Mutating a nanobody against a bacterial pyridoxamine 5'-phosphate oxidase domain protein

The starting design was a 124-residue nanobody (VHH) with all three CDR loops resting on its target, a bacterial pyridoxamine 5'-phosphate oxidase N-terminal domain-containing protein. Every structure and every effect on binding described here was computed, not measured.

Target sequence: MTDESWRGKVGALDDEAIEAFLEEPQIARLACLDLEGWPYAVPMWHEWREGAFWLVARQKSAWARFLQNDERCALTIDESGAQRKVTGQFRAVIVEEPNVGGAWVPVAERMSVRYLGENGVKYLEPTLDKPRWLIRLDPVKMQTWQGNDWAGRYK

Starting nanobody: EVQLVESGGGLVRAGGSLRLSCAASLRASDFNRAPLGWFRQDPGKEREFVAAIVGKEGLTSYPDSVKGRFTISKDNARNAVYLQMNNLKPEDTAVYYCAVSRGSPSRPSRVDYWGQGTQVTVSS

The two are predicted to dock like this:
């Protein structure tokens, strides 16, 4: 264990802390497999709800097509301040293929407010006629920690 | 092992209706989350996506060939999936399979478990 007194609280987050962290508008980094099996990494907005990550993709997003081909992926979220971190492996479920006005709309609306504040809806509204995917990431394995001591198993 | 058992197939005249049922031996939590669907197959052809239902809320999707005529539904309490097929056409003749997918419910290559199939025959 590294110096907890130097960085404050270190160790795994409890369930309440995980929920609180994932409510914050931190950028998620998704890693998936392209059609040739190479890793493909992309930053995105997310919604953590009901024990899964929810993602909204534009119709032509490469990563949505990659997940349709191979559902295995990883996702990480971190911050520089309190050094909270979430990482994990997930199985992507294509909940909706690209459509207009579907179940992705309320997800996109909530994310726009969470990441951009009240003006987020104004940014989203002119694009609502563009088809989008709705994708749910179901956890296979998740690891969390806070502090500058990387996950304990690396020691 | 997950088992899927289809029923309700048969012979029907064009314009008629059939209701397919699928009993799934999944745990309730797995059934609620799993992408569930129906596929169909003509002899010598690949399995074709027919309908999907995903999540506790039961979000559905269909290809254009059956949209408006077919309805997928599920009963979470009974671990059952249904396919209501209306206004049937001779081209709907196929073996129909219930499926549980690992990810994409519309891709046969991403299906974890298949049922044994039930024959639907639509006479002109």
């Amino acid at each position: 264990m590294t110096d907890e007194s130097w960085r404050g609280k270190v160790g795994a987050l409890d369930d309440e802390a995980i929920e609180a962290f994932l409510e914050e508008p931190q950028i998620a980094r998704l890693a998936c497999l392209d059609l040739e099996g190479w890793p493909y990494a992309v930053p995105m907005w997310h919604e953590w709800r009901e024990g899964a990550f929810w993602l909204v993709a534009r119709q032509k997003s490469a990563w949505a097509r990659f997940l349709q081909n191979d559902e295995r992926c990883a996702l990480t979220i971190d911050e520089s301040g309190a050094q909270r971190k979430v990482t994990g492996q997930f199985r992507a479920v294509i909940v909706e293929e690209p459509n207009v006005g579907g179940a992705w709309v309320p997800v996109a609306e909530r994310m726009s407010v969470r990441y951009l504040g009240e003006n987020g809806v104004k940014y989203l509204e002119p694009t609502l006629d563009k088809p989008r995917w709705l994708i749910r990431l179901d956890p296979v394995k998740m690891q969390t920690w806070q502090g500058n001591d990387w996950a304990g198993r690396y020691k | 092992e997950v088992q899927l058992v289809e029923s309700g197939g048969g012979l029907v005249r064009a314009g008629g209706s059939l209701r397919l049922s699928c009993a799934a031996s999944l745990r309730a939590s797995d059934f609620n989350r799993a992408p569930l669907g129906w596929f169909r197959q003509d002899p010598g052809k690949e399995r074709e996506f027919v309908a999907a239902i995903v999540g506790k809320e039961g979000l559905t999707s269909y290809p254009d060939s059956v949209k408006g005529r077919f309805t997928i539904s599920k009963d979470n309490a009974r671990n059952a999936v249904y396919l209501q097929m209306n206004n049937l056409k001779p081209e709907d003749t196929a073996v129909y399979y219930c499926a549980v997918s690992r990810g994409s419910p519309s891709r046969p290559s991403r299906v974890d478990y298949w049922g044994q199939g039930t024959q639907v025959t639509v006479s002109s």

Numbering runs sequentially along each chain and follows no antibody scheme. In CDR1, Arg33 formed a salt bridge with target Asp138, and Pro35 lay against target Val93. In CDR2, Val54 and Leu59 covered target Val95, with Leu59 also reaching target Ala103. CDR3 met target Ile94 through Gly103 and Pro105, while its Arg102 and Arg110 paired with an acidic patch formed by target Asp70 and Glu71. Each candidate was made from, and compared with, the best design so far, called the reference.

1. P35I, in CDR1, was predicted to strengthen binding greatly. Proline had rested on target Val93, whereas isoleucine only grazed Val93 and Val95 on the same strand. The whole nanobody shifted: its Lys56 and Glu57 gained contacts with target Glu50 and Arg49, while Arg102 lost its salt bridge to target Glu71 and Gly103 its backbone hydrogen bond to target Ile94. The benefit probably owed more to this new seating than to the isoleucine's own light contacts. This candidate became the reference.

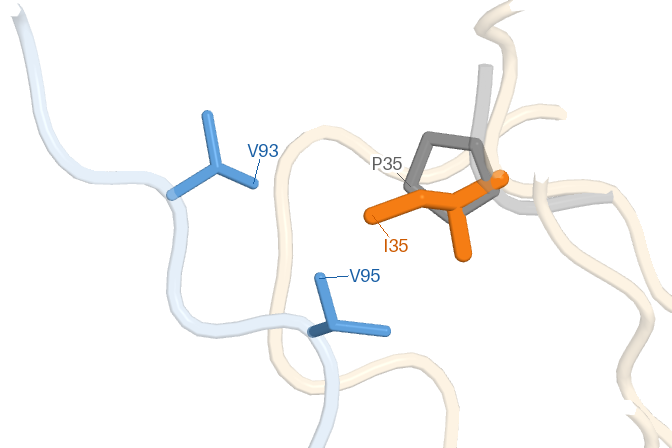
P35I beside target Val93 and Val95, with the old binder laid onto the new pose and the old side chain gray, the new one orange and target residues blue. Throughout, dashed lines are the polar contacts of just the one model drawn; the text goes by what most predictions agree on, which may be fewer bonds.

2. S29G left predicted binding about the same. Neither serine nor glycine at this CDR1 position kept a consistent contact with the target, so there was apparently little to lose by removing the side chain. Ser29 stayed.

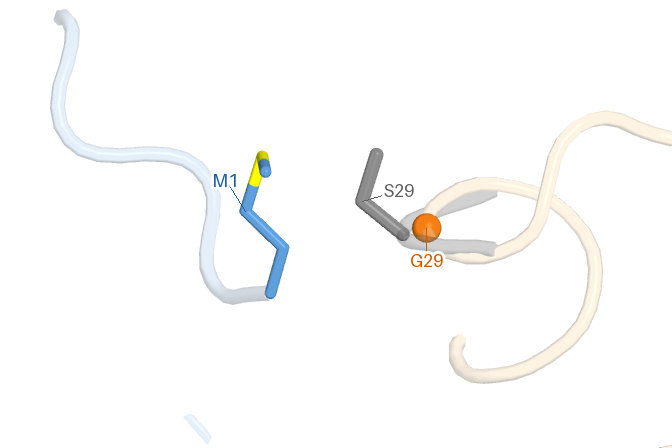
S29G, shown with target Met1.

3. L59I, in CDR2, was predicted to weaken binding sharply. In the reference, leucine nestled against target Trp54, Ala103 and Pro106; with isoleucine, the nanobody could not be placed reliably. The two residues are equal in size and similarly hydrophobic, but isoleucine branches closer to the backbone, which suggests that this patch is selective for shape. Leucine was retained.

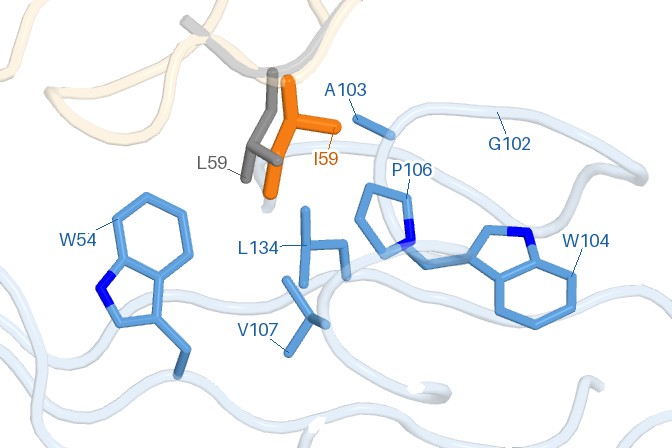
L59I laid onto the reference pose, among target residues including Trp54, Ala103, Pro106 and Val107.

4. With S61W, also in CDR2, predicted binding weakened greatly. Serine had hydrogen-bonded to target Glu96, and tryptophan both kept such a bond and leaned on that residue. Elsewhere, however, binder Val54 traded target Val95 for Trp54, and binder Glu57 moved its packing from target Arg49 to Glu50 and lost its salt bridge to target Arg110. The bulky ring may have disturbed the fit of the rest of the loop, and it was not kept.

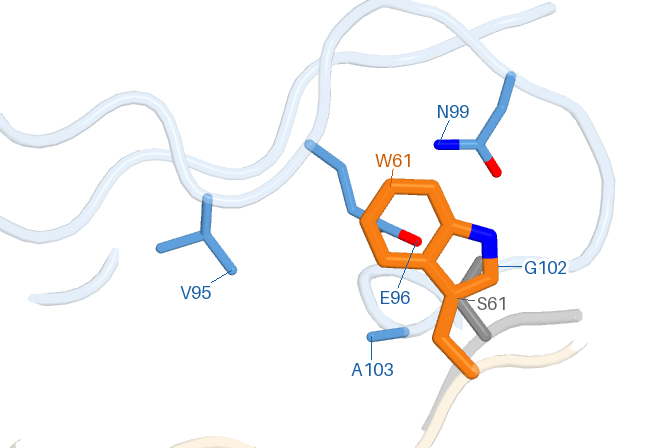
S61W near target Val95, Glu96, Asn99, Gly102 and Ala103.

5. E57D was predicted to weaken binding severely. This CDR2 glutamate had formed salt bridges with target Arg49 and Arg110, along with a backbone hydrogen bond to target Glu50. The aspartate candidate had no dependable binding position. Aspartate keeps the charge but is one methylene shorter, so it plausibly could not reach both arginines. The reference kept Glu57.

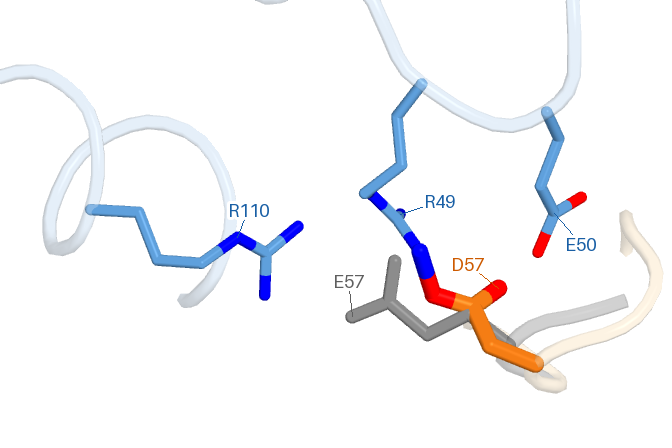
E57D with target Arg49, Glu50 and Arg110.

6. P105V, in CDR3, was predicted to strengthen binding. Proline had only brushed target Val95, whereas valine made a backbone-to-backbone hydrogen bond with it. Binder Ile35 also settled onto Val95 and binder Val54 onto target Trp54, although binder Glu57 came near the like-charged target Glu47. Replacing proline frees a backbone NH and relaxes the local geometry, which probably helped the loop pair with the target strand. The new reference carried P35I and P105V.

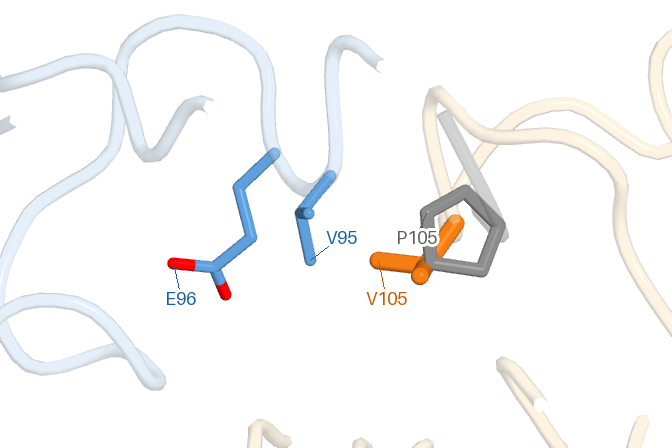
P105V next to target Val95 and Glu96.

7. Predicted binding weakened with R107W, further along CDR3. Arginine had lain against target Glu97 and formed a salt bridge with it. Tryptophan instead made main-chain hydrogen bonds with target Ile94 and Glu97. Its neighbours rearranged too: Ser104 gave up its backbone bond to target Ile94 and met target Glu71, while Val105 gained a bond to Ile94. Binder Leu59 lost touch with target Val107. The new bonds seemingly did not repay the lost charge pairing and packing, so the mutation was dropped.

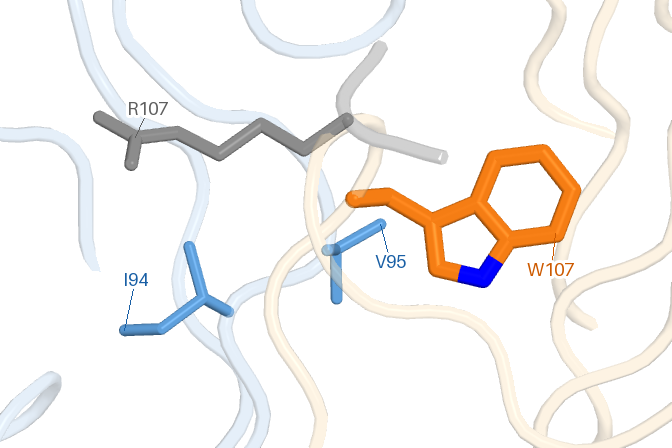
R107W with target Ile94 and Val95, the old binder laid onto the new pose.

8. R107K made no appreciable difference to predicted binding. Lysine reproduced both the packing and the salt bridge with target Glu97. Taken with the tryptophan result, this suggests that a long, positively charged side chain mattered here more than arginine's particular head group. The reference was unchanged.

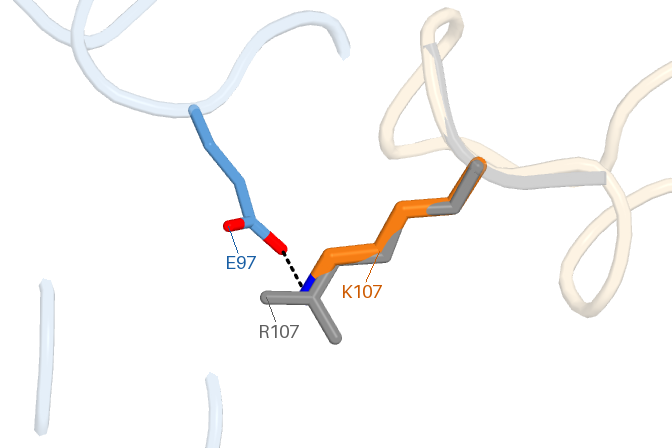
R107K beside target Glu97.

9. I35Y was predicted to weaken binding by a wide margin. Isoleucine by now sat against target Val95, and with tyrosine no convincing complex emerged. Since isoleucine outperformed both proline and tyrosine, this CDR1 position seems to suit a medium-sized aliphatic side chain, perhaps lacking room for an aromatic ring. Ile35 was kept.

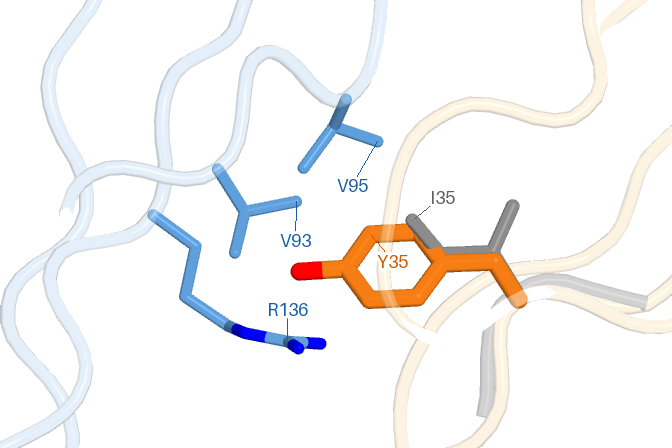
I35Y laid onto the reference pose, near target Val93, Val95 and Arg136.

10. After R33K, in CDR1, predicted binding was essentially unchanged. Arginine had formed a salt bridge with target Asp138 and a hydrogen bond to the backbone of target Glu50, while lying close to the like-charged target Arg136. Lysine kept only the hydrogen bond from its own backbone to Arg136. Either arginine's side-chain contacts contributed little, or their loss was offset by reduced repulsion. Arg33 remained in the reference.

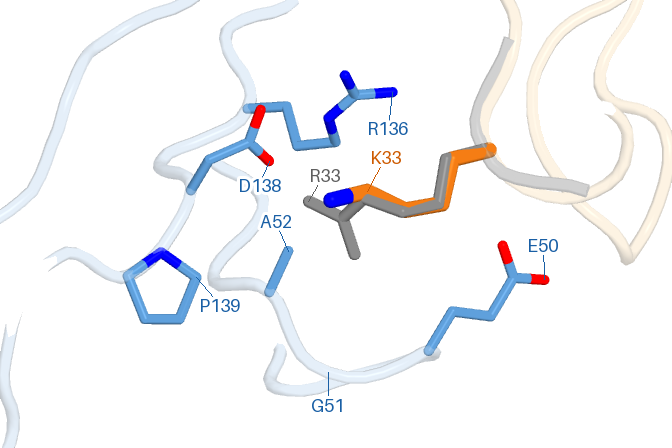
R33K among target residues including Glu50, Arg136 and Asp138.

11. L59P was predicted to weaken binding drastically. The leucine's patch now comprised target Trp54, Ala103, Pro106 and Val107, and the proline candidate could not be positioned with any certainty. Proline reaches less far and constrains the backbone, and either property could have spoiled the fit of CDR2. It was discarded.

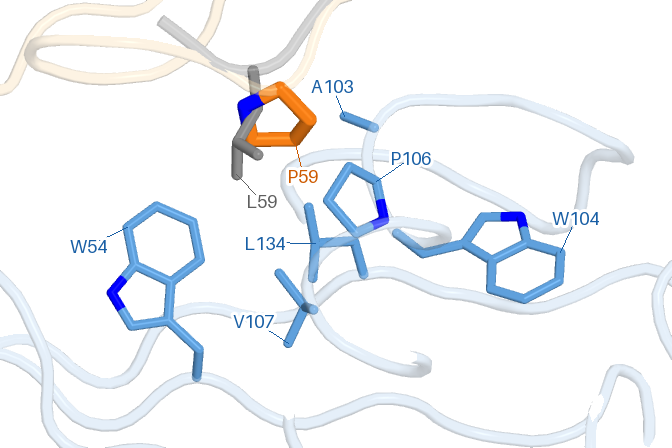
L59P overlaid on the reference pose, with target Trp54, Ala103, Pro106 and Val107.

12. For L59G, the prediction was much weaker binding. Glycine removed the side chain that had covered that same hydrophobic patch, and no reliable arrangement was found. With isoleucine, proline and glycine all faring badly, the simplest reading is that leucine's length and shape were both needed. Leu59 stayed.

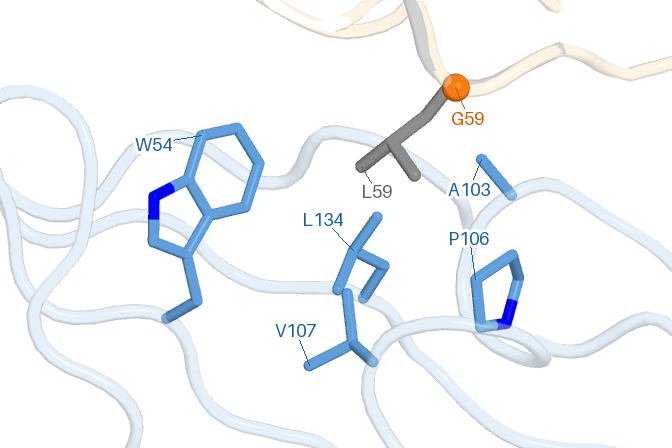
L59G overlaid on the reference pose, with target Trp54, Ala103, Pro106, Val107 and Leu134.

13. R33D was predicted to weaken binding heavily. Arginine had engaged target Asp138 and Glu50, whereas the aspartate candidate gave no trustworthy placement. Lysine had been tolerated without the salt bridge, so losing that bridge is unlikely to be the whole explanation. More probably, a short acidic side chain was repelled by those acidic target residues. The mutation was not carried forward.

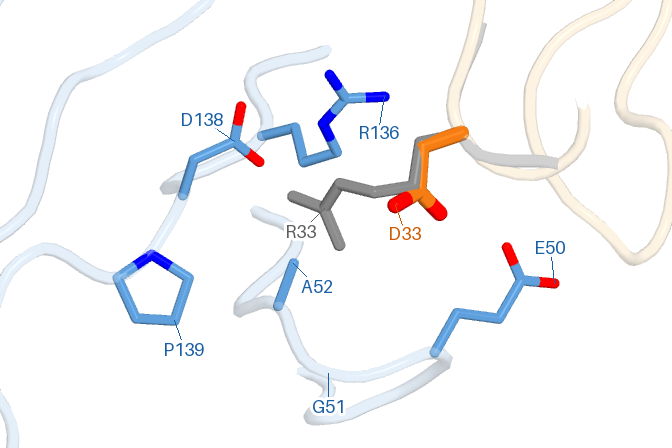
R33D laid onto the reference pose, near target Glu50, Arg136 and Asp138.

14. G103K, in CDR3, weakened predicted binding greatly. Glycine had only skimmed target Val93, Ile94 and Val95. Lysine gained a salt bridge to target Glu71, but neighbouring binder Ser104 lost its backbone hydrogen bonds to target Ile94 and Val95 and its hydrogen bond to target Glu97. Making room for a side chain appears to have pulled the loop off the strand, at a cost that the new charge pair could not cover. Gly103 was retained.

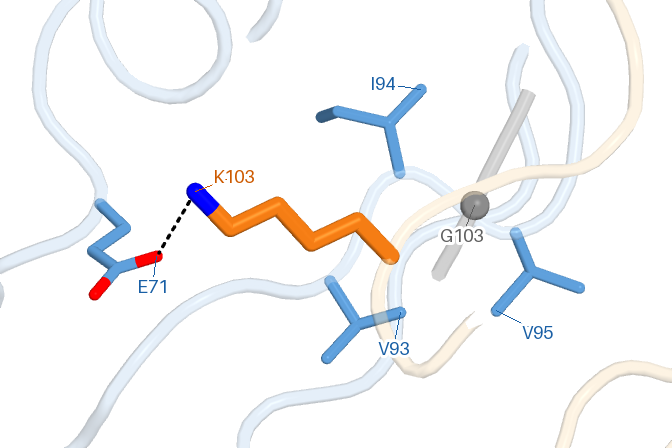
G103K with target Glu71, Val93, Ile94 and Val95.

15. G103L was predicted to make binding much weaker. Although the target strand beside the glycine is hydrophobic, adding leucine left the complex without a well-defined arrangement. A charged and a nonpolar side chain had now both failed, which points to a need for glycine's small size or its unusual backbone freedom. The reference stood.

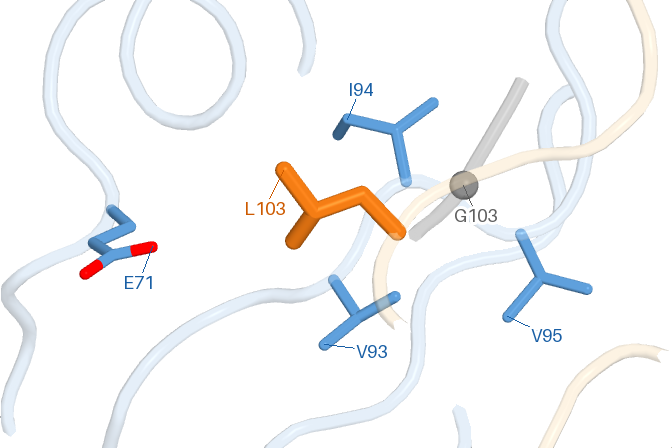
G103L laid onto the reference pose, with target Glu71, Val93, Ile94 and Val95.

16. K56R, in CDR2, was predicted to leave binding much as it was. Like lysine, arginine lay along target Glu50 and hydrogen-bonded to it through the binder's backbone. Neither contact requires a particular charged tip, which may explain why the two were interchangeable. Lys56 stayed.

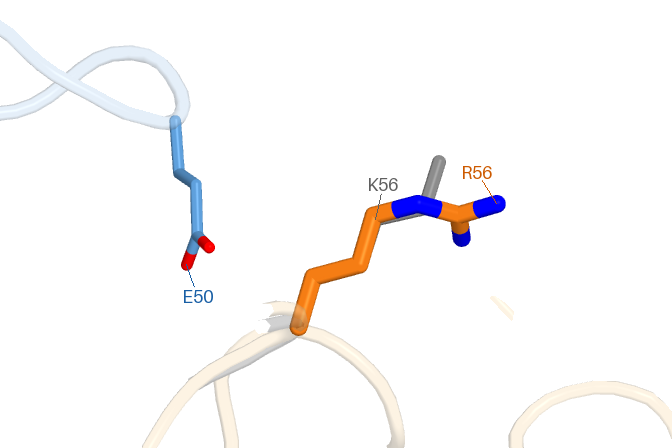
K56R beside target Glu50.

The best design overall was candidate 6, carrying P35I and P105V. It was predicted to bind far more strongly than the starting nanobody, and its interface was modelled with confidence.

Final nanobody: EVQLVESGGGLVRAGGSLRLSCAASLRASDFNRAILGWFRQDPGKEREFVAAIVGKEGLTSYPDSVKGRFTISKDNARNAVYLQMNNLKPEDTAVYYCAVSRGSVSRPSRVDYWGQGTQVTVSS

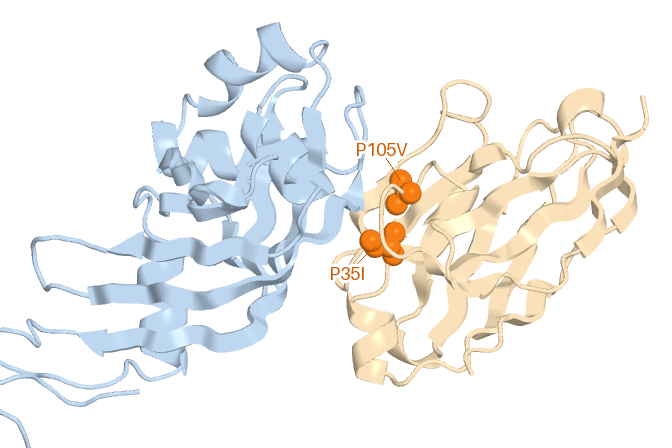
The whole final complex, with the target pale blue, the binder pale orange and the side chains from P35I and P105V as orange spheres.

On this target, the predictions favor a binder whose CDR3 backbone pairs with the strand at target Ile94 and Val95. Binder Ser104 and Val105 supplied those hydrogen bonds, with glycine preferred at 103 and valine preferred over proline at 105. Hydrophobic contacts of a specific shape were also favored: binder Ile35 on target Val95, and binder Leu59 on target Trp54, Ala103, Pro106 and Val107. Binder Val54 added packing and Thr60 a backbone bond to target Ala103, though, like Ser104, they were never mutated.

Around that core, the predictions favor a full-length glutamate at binder position 57 to reach target Arg49 and Arg110, a small polar residue such as serine at 61 facing target Glu96, and a positive side chain at 107 facing target Glu97. Lysine and arginine served about equally at binder positions 33, 56 and 107. The changes to avoid are an acid at 33, a shorter acid at 57, large aromatics at 35, 61 or 107, a long side chain at 103, and replacing Leu59, even with isoleucine.